# Designing a minibinder for a heterokaryon incompatibility domain

The target is a heterokaryon incompatibility domain-containing protein from Sordariomycetes.

Target sequence: MRLLNIESGTLEEFADETLVSYAILSHRWEDDEVLFQDIAQPTAHLKKGWQKVENFCRVAQKEGFRYVWIDTCCIDKSSSAELSEAINSMYRWYQNADTCFAYLNDCSYEAVR

Starting binder sequence: QADLIQAYSELFELIAVFKKRIEDDDDDEEDAEEKFKREFRRIMGEFIDDDDAFESAFETVRRNIGKWRFKILFPQ

Modelled complex:
């Protein structure tokens, strides 16, 4: 499992997610999301989705988290092996997360009500 | 394959909202559960063809709701 280190802004690999405390983001994908390939780039902050990532990381850090998981950032979707692993593992990754942050805009919240 | 990844994220959004409604005690629990099951079917039904498998998956999620910790984050 790959997690984003809030402090360094880099991705780190973990063989066993049960040994690390992390927050997980639940969000709908929109245009110009921060992707796996963007994380290492100095231009990541120019993506429209950057504000969402930054806001989530800031709130999670206030809650005491060092690591977060975001599907758009943490999964290399160009790799069929990583896609398959994610599909088989995501329920467990959400289940094992300490806290799930559900990112809701007004439209998402009203659609569910 | 990517569609299922997004479906999982939408599913956990739905679970967070449903759990908040139950905790706030604003709706009839049975009415809220009916709406939750309808939305669960909309999100996951494409990926679960068998009716018995669907009911089993829904019951698994429903049984586990108390174990998940959620926080809701709004855009500024």

All structures here are computed, not measured, as is every judgment of whether a mutation strengthens, weakens or preserves binding.

## The binder's strand and its neighbors

The first step is Glu13Leu/Pro75Ala. In the binder's first helix, Glu13 hydrogen-bonds to the target's Ser26, forms a salt bridge with Arg28 and touches Leu104. Pro75, just past the binder's strand, rests on the target's Tyr103 and Asn105. The variant's predicted grip on the target is tighter than before, and it becomes the parent sequence.

Leu13 nestles against the target's Ser26, His27, Arg28 and Ala102. Ala75 keeps proline's contacts and adds a backbone hydrogen bond to Leu104, plausibly because alanine has the amide hydrogen that proline lacks. Either mutation could explain the gain.

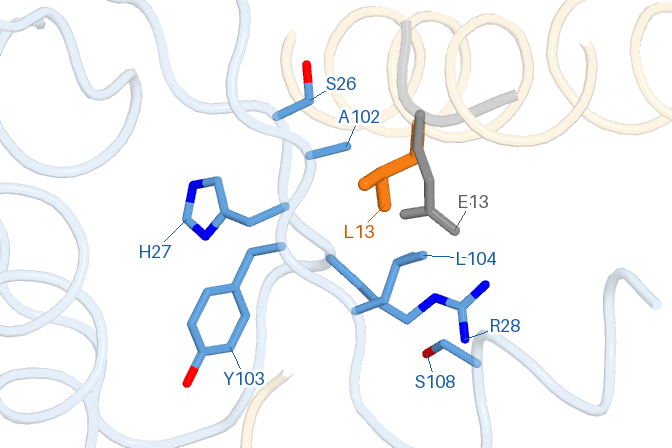
Glu13Leu near the target's Ser26, His27, Arg28 and Ala102, with the old side chain gray, the new one orange and target residues blue. Throughout, dashed lines are the polar contacts of just the one model drawn; the text counts only contacts that most of the models share.

Next, Phe74Arg replaces a strand residue lying against the target's Leu104 and Tyr109. What it produces is essentially unaltered predicted binding, so the parent stays. Arg74 only grazes those residues, suggesting that the ring contributes little.

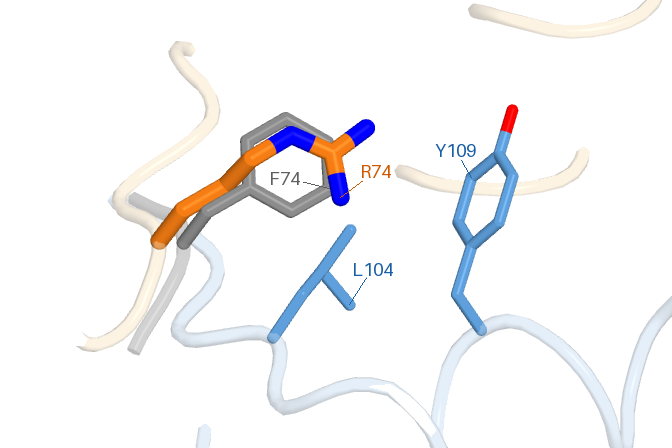
Phe74Arg beside the target's Leu104 and Tyr109.

Lys67Asp reverses a charge in the binder's third helix, where lysine has no lasting target contact. Introducing it is expected to leave binding intact, and the parent is unchanged. Aspartate makes no lasting contact either.

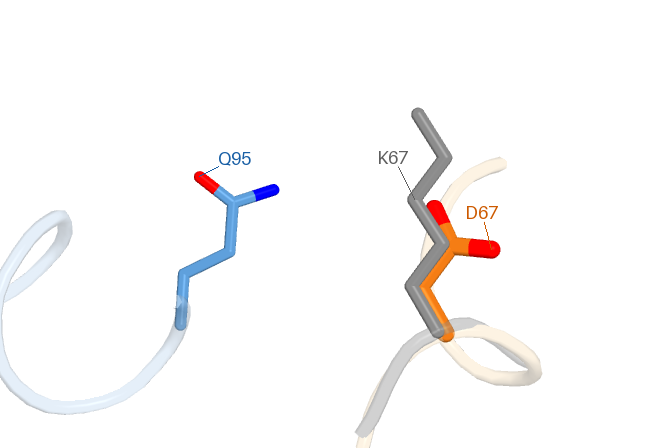
Lys67Asp with the target's Gln95.

## Around the target's His27 and Trp29

Ser9Pro/Lys35Asn/Phe74Arg combines the Phe74 swap with mutations in the first two helices. Ser9 hydrogen-bonds to the backbone of the target's His27, and Lys35 to that of Arg113. The modelled grip is tighter, and all three mutations enter the parent sequence.

Pro9 sits against the target's His27, Asp71, Met90 and Tyr94, and the backbones of both Pro9 and Glu10 hydrogen-bond with His27. Asn35 has no stable contact here, and Arg74 remains marginal. A snug fit for the proline ring is the likeliest explanation, though no variant isolates it.

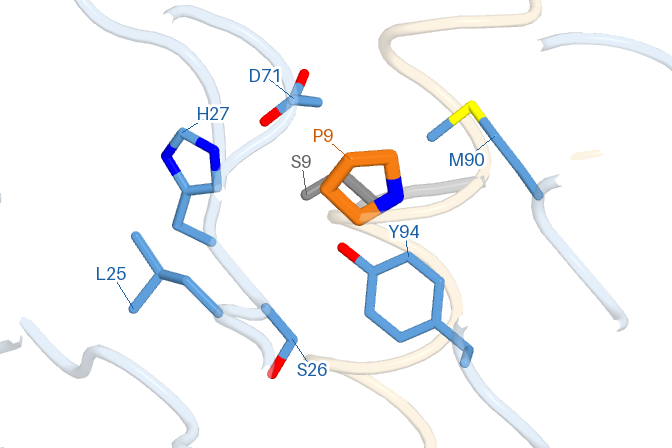
Ser9Pro among the target's His27, Asp71, Met90 and Tyr94.

Gln6Gly/Phe12His alters the first helix, where Gln6 touches the target's Trp29 and Phe12 lies against Tyr91 and Tyr94. The computed result is much weaker binding, so the parent stands.

Gly6 hardly reaches Trp29, His12 retains only Tyr94, and the backbone bonds to His27 disappear. Glycine may loosen the helix, and histidine may be too polar for this aromatic patch.

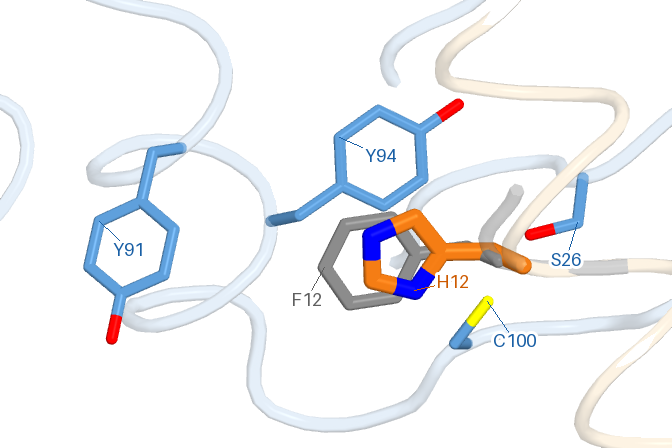
Phe12His with the target's Ser26, Tyr91, Tyr94 and Cys100.

Asp25Glu lengthens a binder loop residue that makes no regular target contact. Introducing it should, by prediction, leave binding about where it was, and it is not kept. Glu25 carries the same charge and also stays clear of the target.

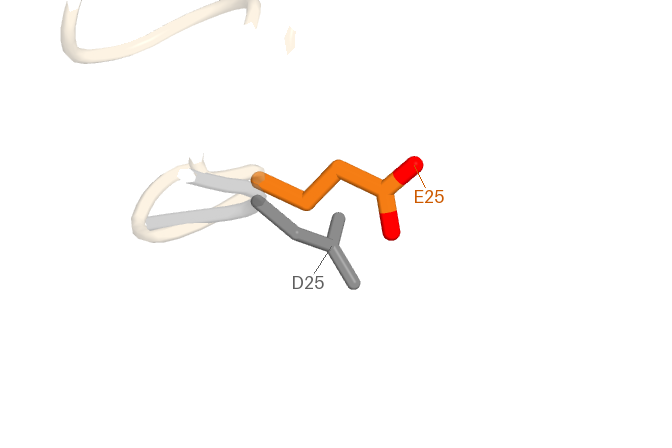
Asp25Glu, with no target residue close enough to draw.

Gln6Ala/Arg38Glu shortens the side chain on the target's Trp29 and reverses a second-helix charge that has no persistent contact. The predicted grip is no tighter or looser, and the parent remains. Ala6 still touches Trp29 and Glu38 stays out of the interface, so glutamine's amide seems dispensable.

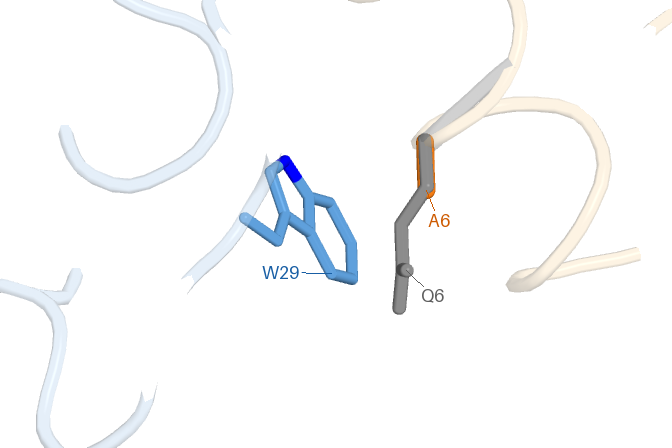
Gln6Ala beside the target's Trp29.

## The target's C-terminal end and Tyr91 patch

Glu39Asn removes a charge from the binder's second helix, at a position with no consistent target contact. What it produces in the model is tighter binding, and it joins the parent sequence.

Asn39 merely brushes the target's Ala111, Val112 and Arg113. Elsewhere, the binder's Leu13 gains contact with Leu104 and Val112, and its Val17 regains Leu104. Losing the charge may let this end of the target settle closer, though Asn39's own contacts explain little.

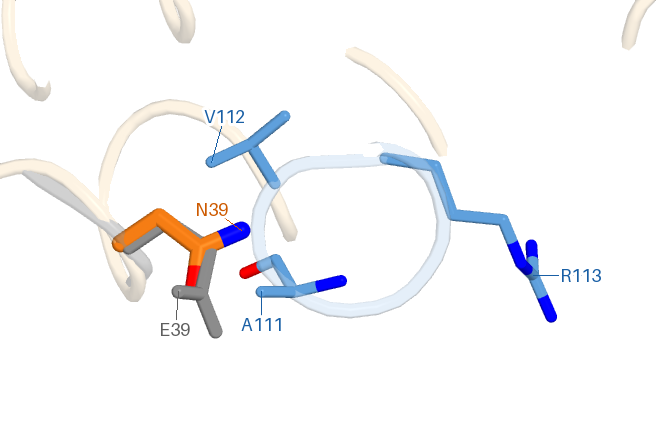
Glu39Asn near the target's Ala111, Val112 and Arg113.

In Ile15Ala/Thr60Phe/Arg69Lys, the first two positions have no lasting hold on the target. Arg69, in the binder's strand, forms a salt bridge with the target's Asp98, touches Thr99 and pairs backbones with Cys100. Introducing the trio is predicted to lower binding sharply, and it is dropped.

Phe60 reaches the target's Tyr91, while Lys69 keeps only the backbone bond. The binder shifts position, and its Ile5 loses the target's Ile75, Ala86 and Ile87. Changes at 15 and 60 might disturb the binder's own packing, but this step cannot apportion the loss.

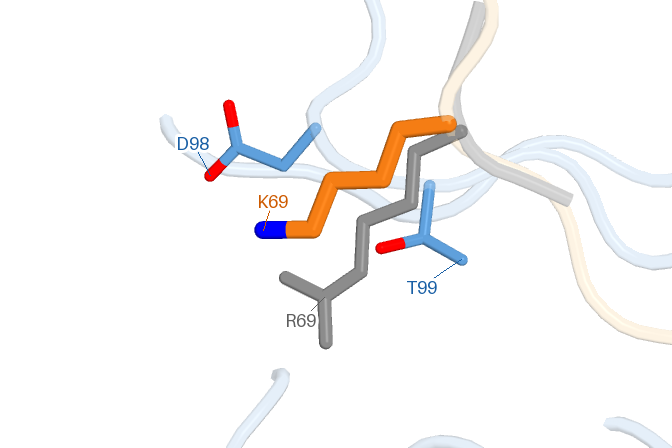
Arg69Lys with the target's Asp98 and Thr99.

Gln6Lys/Asp25Glu/Thr60Phe places a positive charge at the position touching the target's Trp29 and alters two residues outside the interface. The modelled grip is looser, so the parent holds.

Lys6 still lies on Trp29, and neither Glu25 nor Phe60 settles on the target. The binder's Pro9 loses its packing against His27, and its Trp68 loses Tyr91. Since Asp25Glu was neutral alone, suspicion falls on the other two mutations.

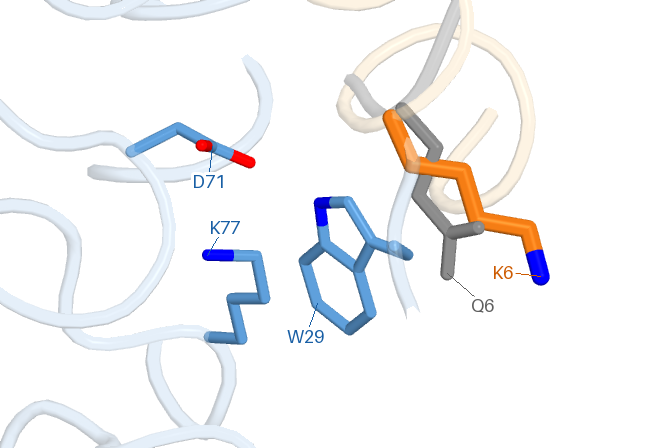
Gln6Lys with the target's Trp29, Asp71 and Lys77.

Val17Ile/Asp25Glu/Trp68Phe pairs that same loop swap with two hydrophobic ones. Val17 contacts the target's Leu104, Tyr109, Val112 and Arg113, while Trp68 covers Tyr91 and Gln95. The combination produces weaker predicted binding and is set aside.

Phe68 keeps tryptophan's partners and adds Tyr94, but Ile17 loses Arg113. The binder's Leu13 lets go of Val112 and its Arg21 loses a hydrogen bond to Arg113, although Asn39 gains one to Val112. Isoleucine's extra bulk may displace the target's tail, or the smaller ring at 68 may fit less well.

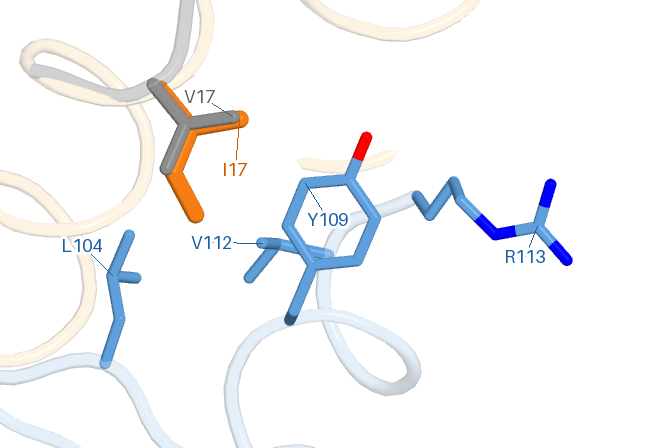
Val17Ile among the target's Leu104, Tyr109, Val112 and Arg113.

Gln6Lys/Val17Ile/Trp68Phe repeats both hydrophobic swaps, now with lysine replacing the glutamine on the target's Trp29. Introducing these is expected to lower binding, and the parent stays.

Lys6 keeps Trp29, and the other contacts change just as in the previous step. That points to the shared Val17Ile/Trp68Phe pair without separating its members.

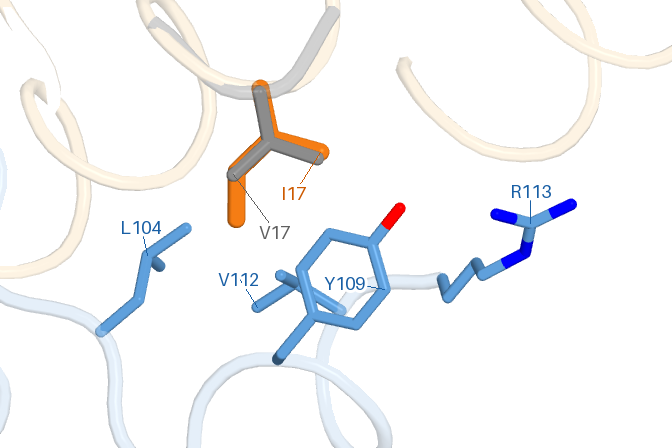
Val17Ile, from Gln6Lys/Val17Ile/Trp68Phe, with the target's Leu104, Tyr109, Val112 and Arg113.

## The first helix and the strand's two ends

Tyr8Arg/Glu10Gln/Ala75Asn changes three interface residues. Tyr8 lies on the target's Met90 and Tyr91, Glu10 bonds to His27's backbone and forms a salt bridge with Arg28, and Ala75 meets Tyr103, Leu104 and Asn105. The predicted grip is far looser, and none is carried forward.

Arg8 loses Tyr91, Gln10 has no stable contact, Asn75 loses Tyr103, and the binder's Pro9 comes away from His27. Giving up aromatic packing and a charge pair together probably unseats the helix, though each mutation's share is unknown.

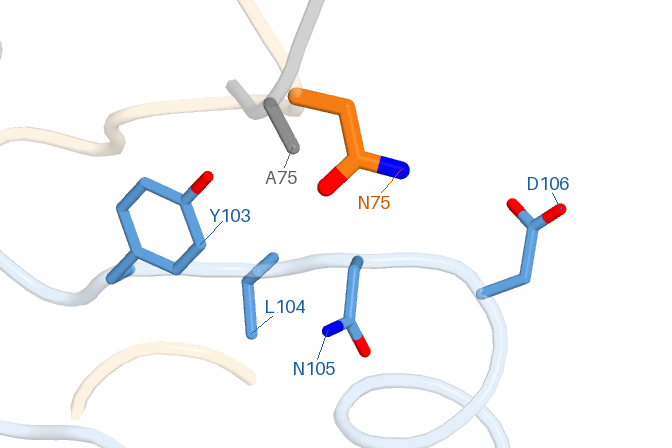
Ala75Asn with the target's Tyr103, Leu104, Asn105 and Asp106.

Thr60Phe/Arg69Lys revisits the threonine outside the interface and the arginine paired with the target's Asp98, this time retaining Ile15. What it produces is weaker computed binding, so the parent is kept.

Phe60 again touches the target's Tyr91, and Lys69 again keeps only its backbone bond to Cys100. The loss is milder than with Ile15Ala included, hinting that Ile15 supports the binder's fold.

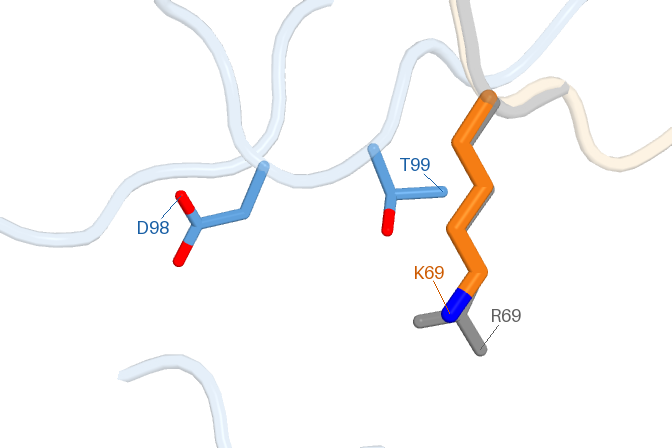
Arg69Lys, from Thr60Phe/Arg69Lys, beside the target's Asp98 and Thr99.

Arg69Lys now comes alone, replacing the side chain that reaches the target's Asp98 and Thr99. Introducing it is predicted to leave binding intact, and the parent does not change.

Lys69 loses both contacts but keeps the backbone bond, so the salt bridge appears optional. This implicates Thr60Phe in the previous step's loss, perhaps because its bulk strains the binder, and fits the decline in every variant containing it.

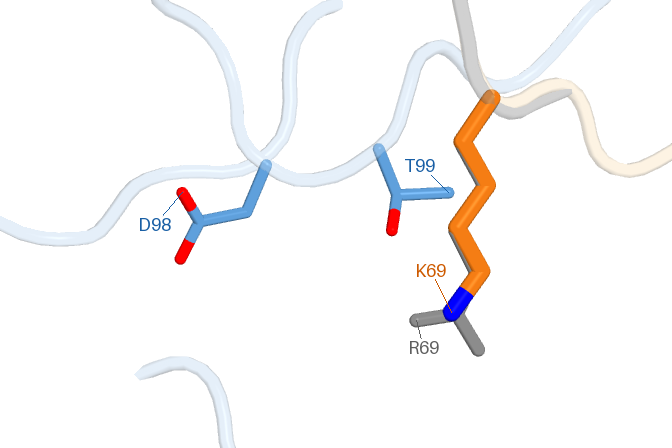
Arg69Lys as a single mutation, with the target's Asp98 and Thr99.

In Leu4Ile/Phe12His/Arg42Lys, Leu4 starts out against the target's Ile87 and Phe12 against Tyr91 and Tyr94. Arg42 hydrogen-bonds to the backbone of the target's Ala111 and sits near the like-charged Arg28. The modelled grip is much looser, and the parent stands.

Ile4 loses its contact, Lys42 only skims the target's Glu110, and His12 gives up Tyr91 while gaining a hydrogen bond to Ser26. The binder shifts, pulling its Ile5 off Ile75, Ala86 and Ile87. Both variants with Phe12His fall steeply, making it a strong suspect, though it never appears alone.

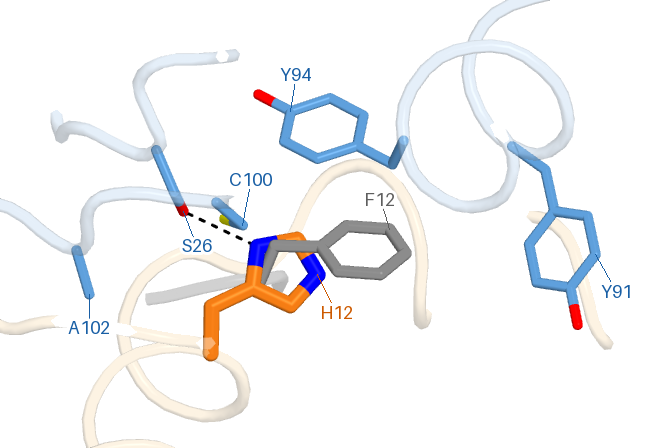
Phe12His with the target's Ser26, Tyr91, Tyr94, Cys100 and Ala102.

## What this target wants

The best design carries Ser9Pro/Glu13Leu/Lys35Asn/Glu39Asn/Phe74Arg/Pro75Ala. It is predicted to bind far better than the starting sequence, with a confidently modelled interface.

Final binder sequence: QADLIQAYPELFLLIAVFKKRIEDDDDDEEDAEENFKRNFRRIMGEFIDDDDAFESAFETVRRNIGKWRFKILRAQ

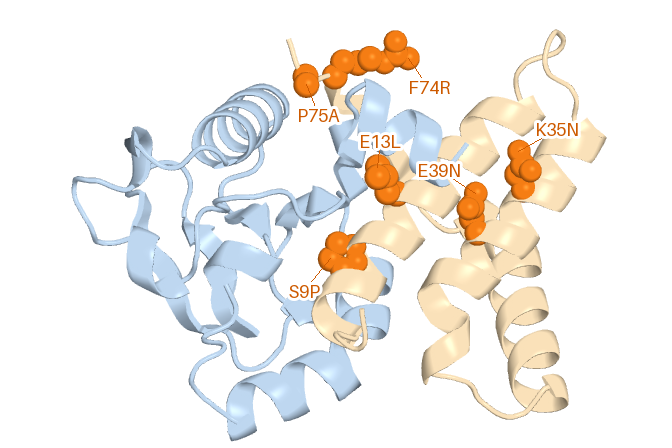
The whole final complex, with the target pale blue, the binder pale orange and side chains that differ from the start as orange spheres.

The predictions favor a largely hydrophobic face on the binder's first helix. Leu4 and Ile5 cover the target's Ile87, aromatic rings at 8 and 12 meet Tyr91, Pro9 fits beside His27, and Leu13 and Val17 reach Leu104 and Val112. Acidic Glu10 complements the target's Arg28, while neutral asparagine is preferred over glutamate at binder position 39.

They also favor backbone pairing between the binder's strand and the target's Cys100, Ala102 and Leu104, extended by alanine at 75. Along that strand, Lys71 pairs with the target's Glu63 and Leu73 lies against Phe56 and Val59, though neither was varied. Binder positions 25, 38, 67, 69 and 74 tolerate the swaps tried, and position 6 accepts alanine.

The predictions argue against bulky phenylalanine at binder position 60, polar replacements for the rings at 8 and 12, and the Val17Ile/Trp68Phe pair. Glycine or lysine at 6, alanine at 15 and loss of the charge at 10 also merit caution. All of these warnings rest on combined mutations.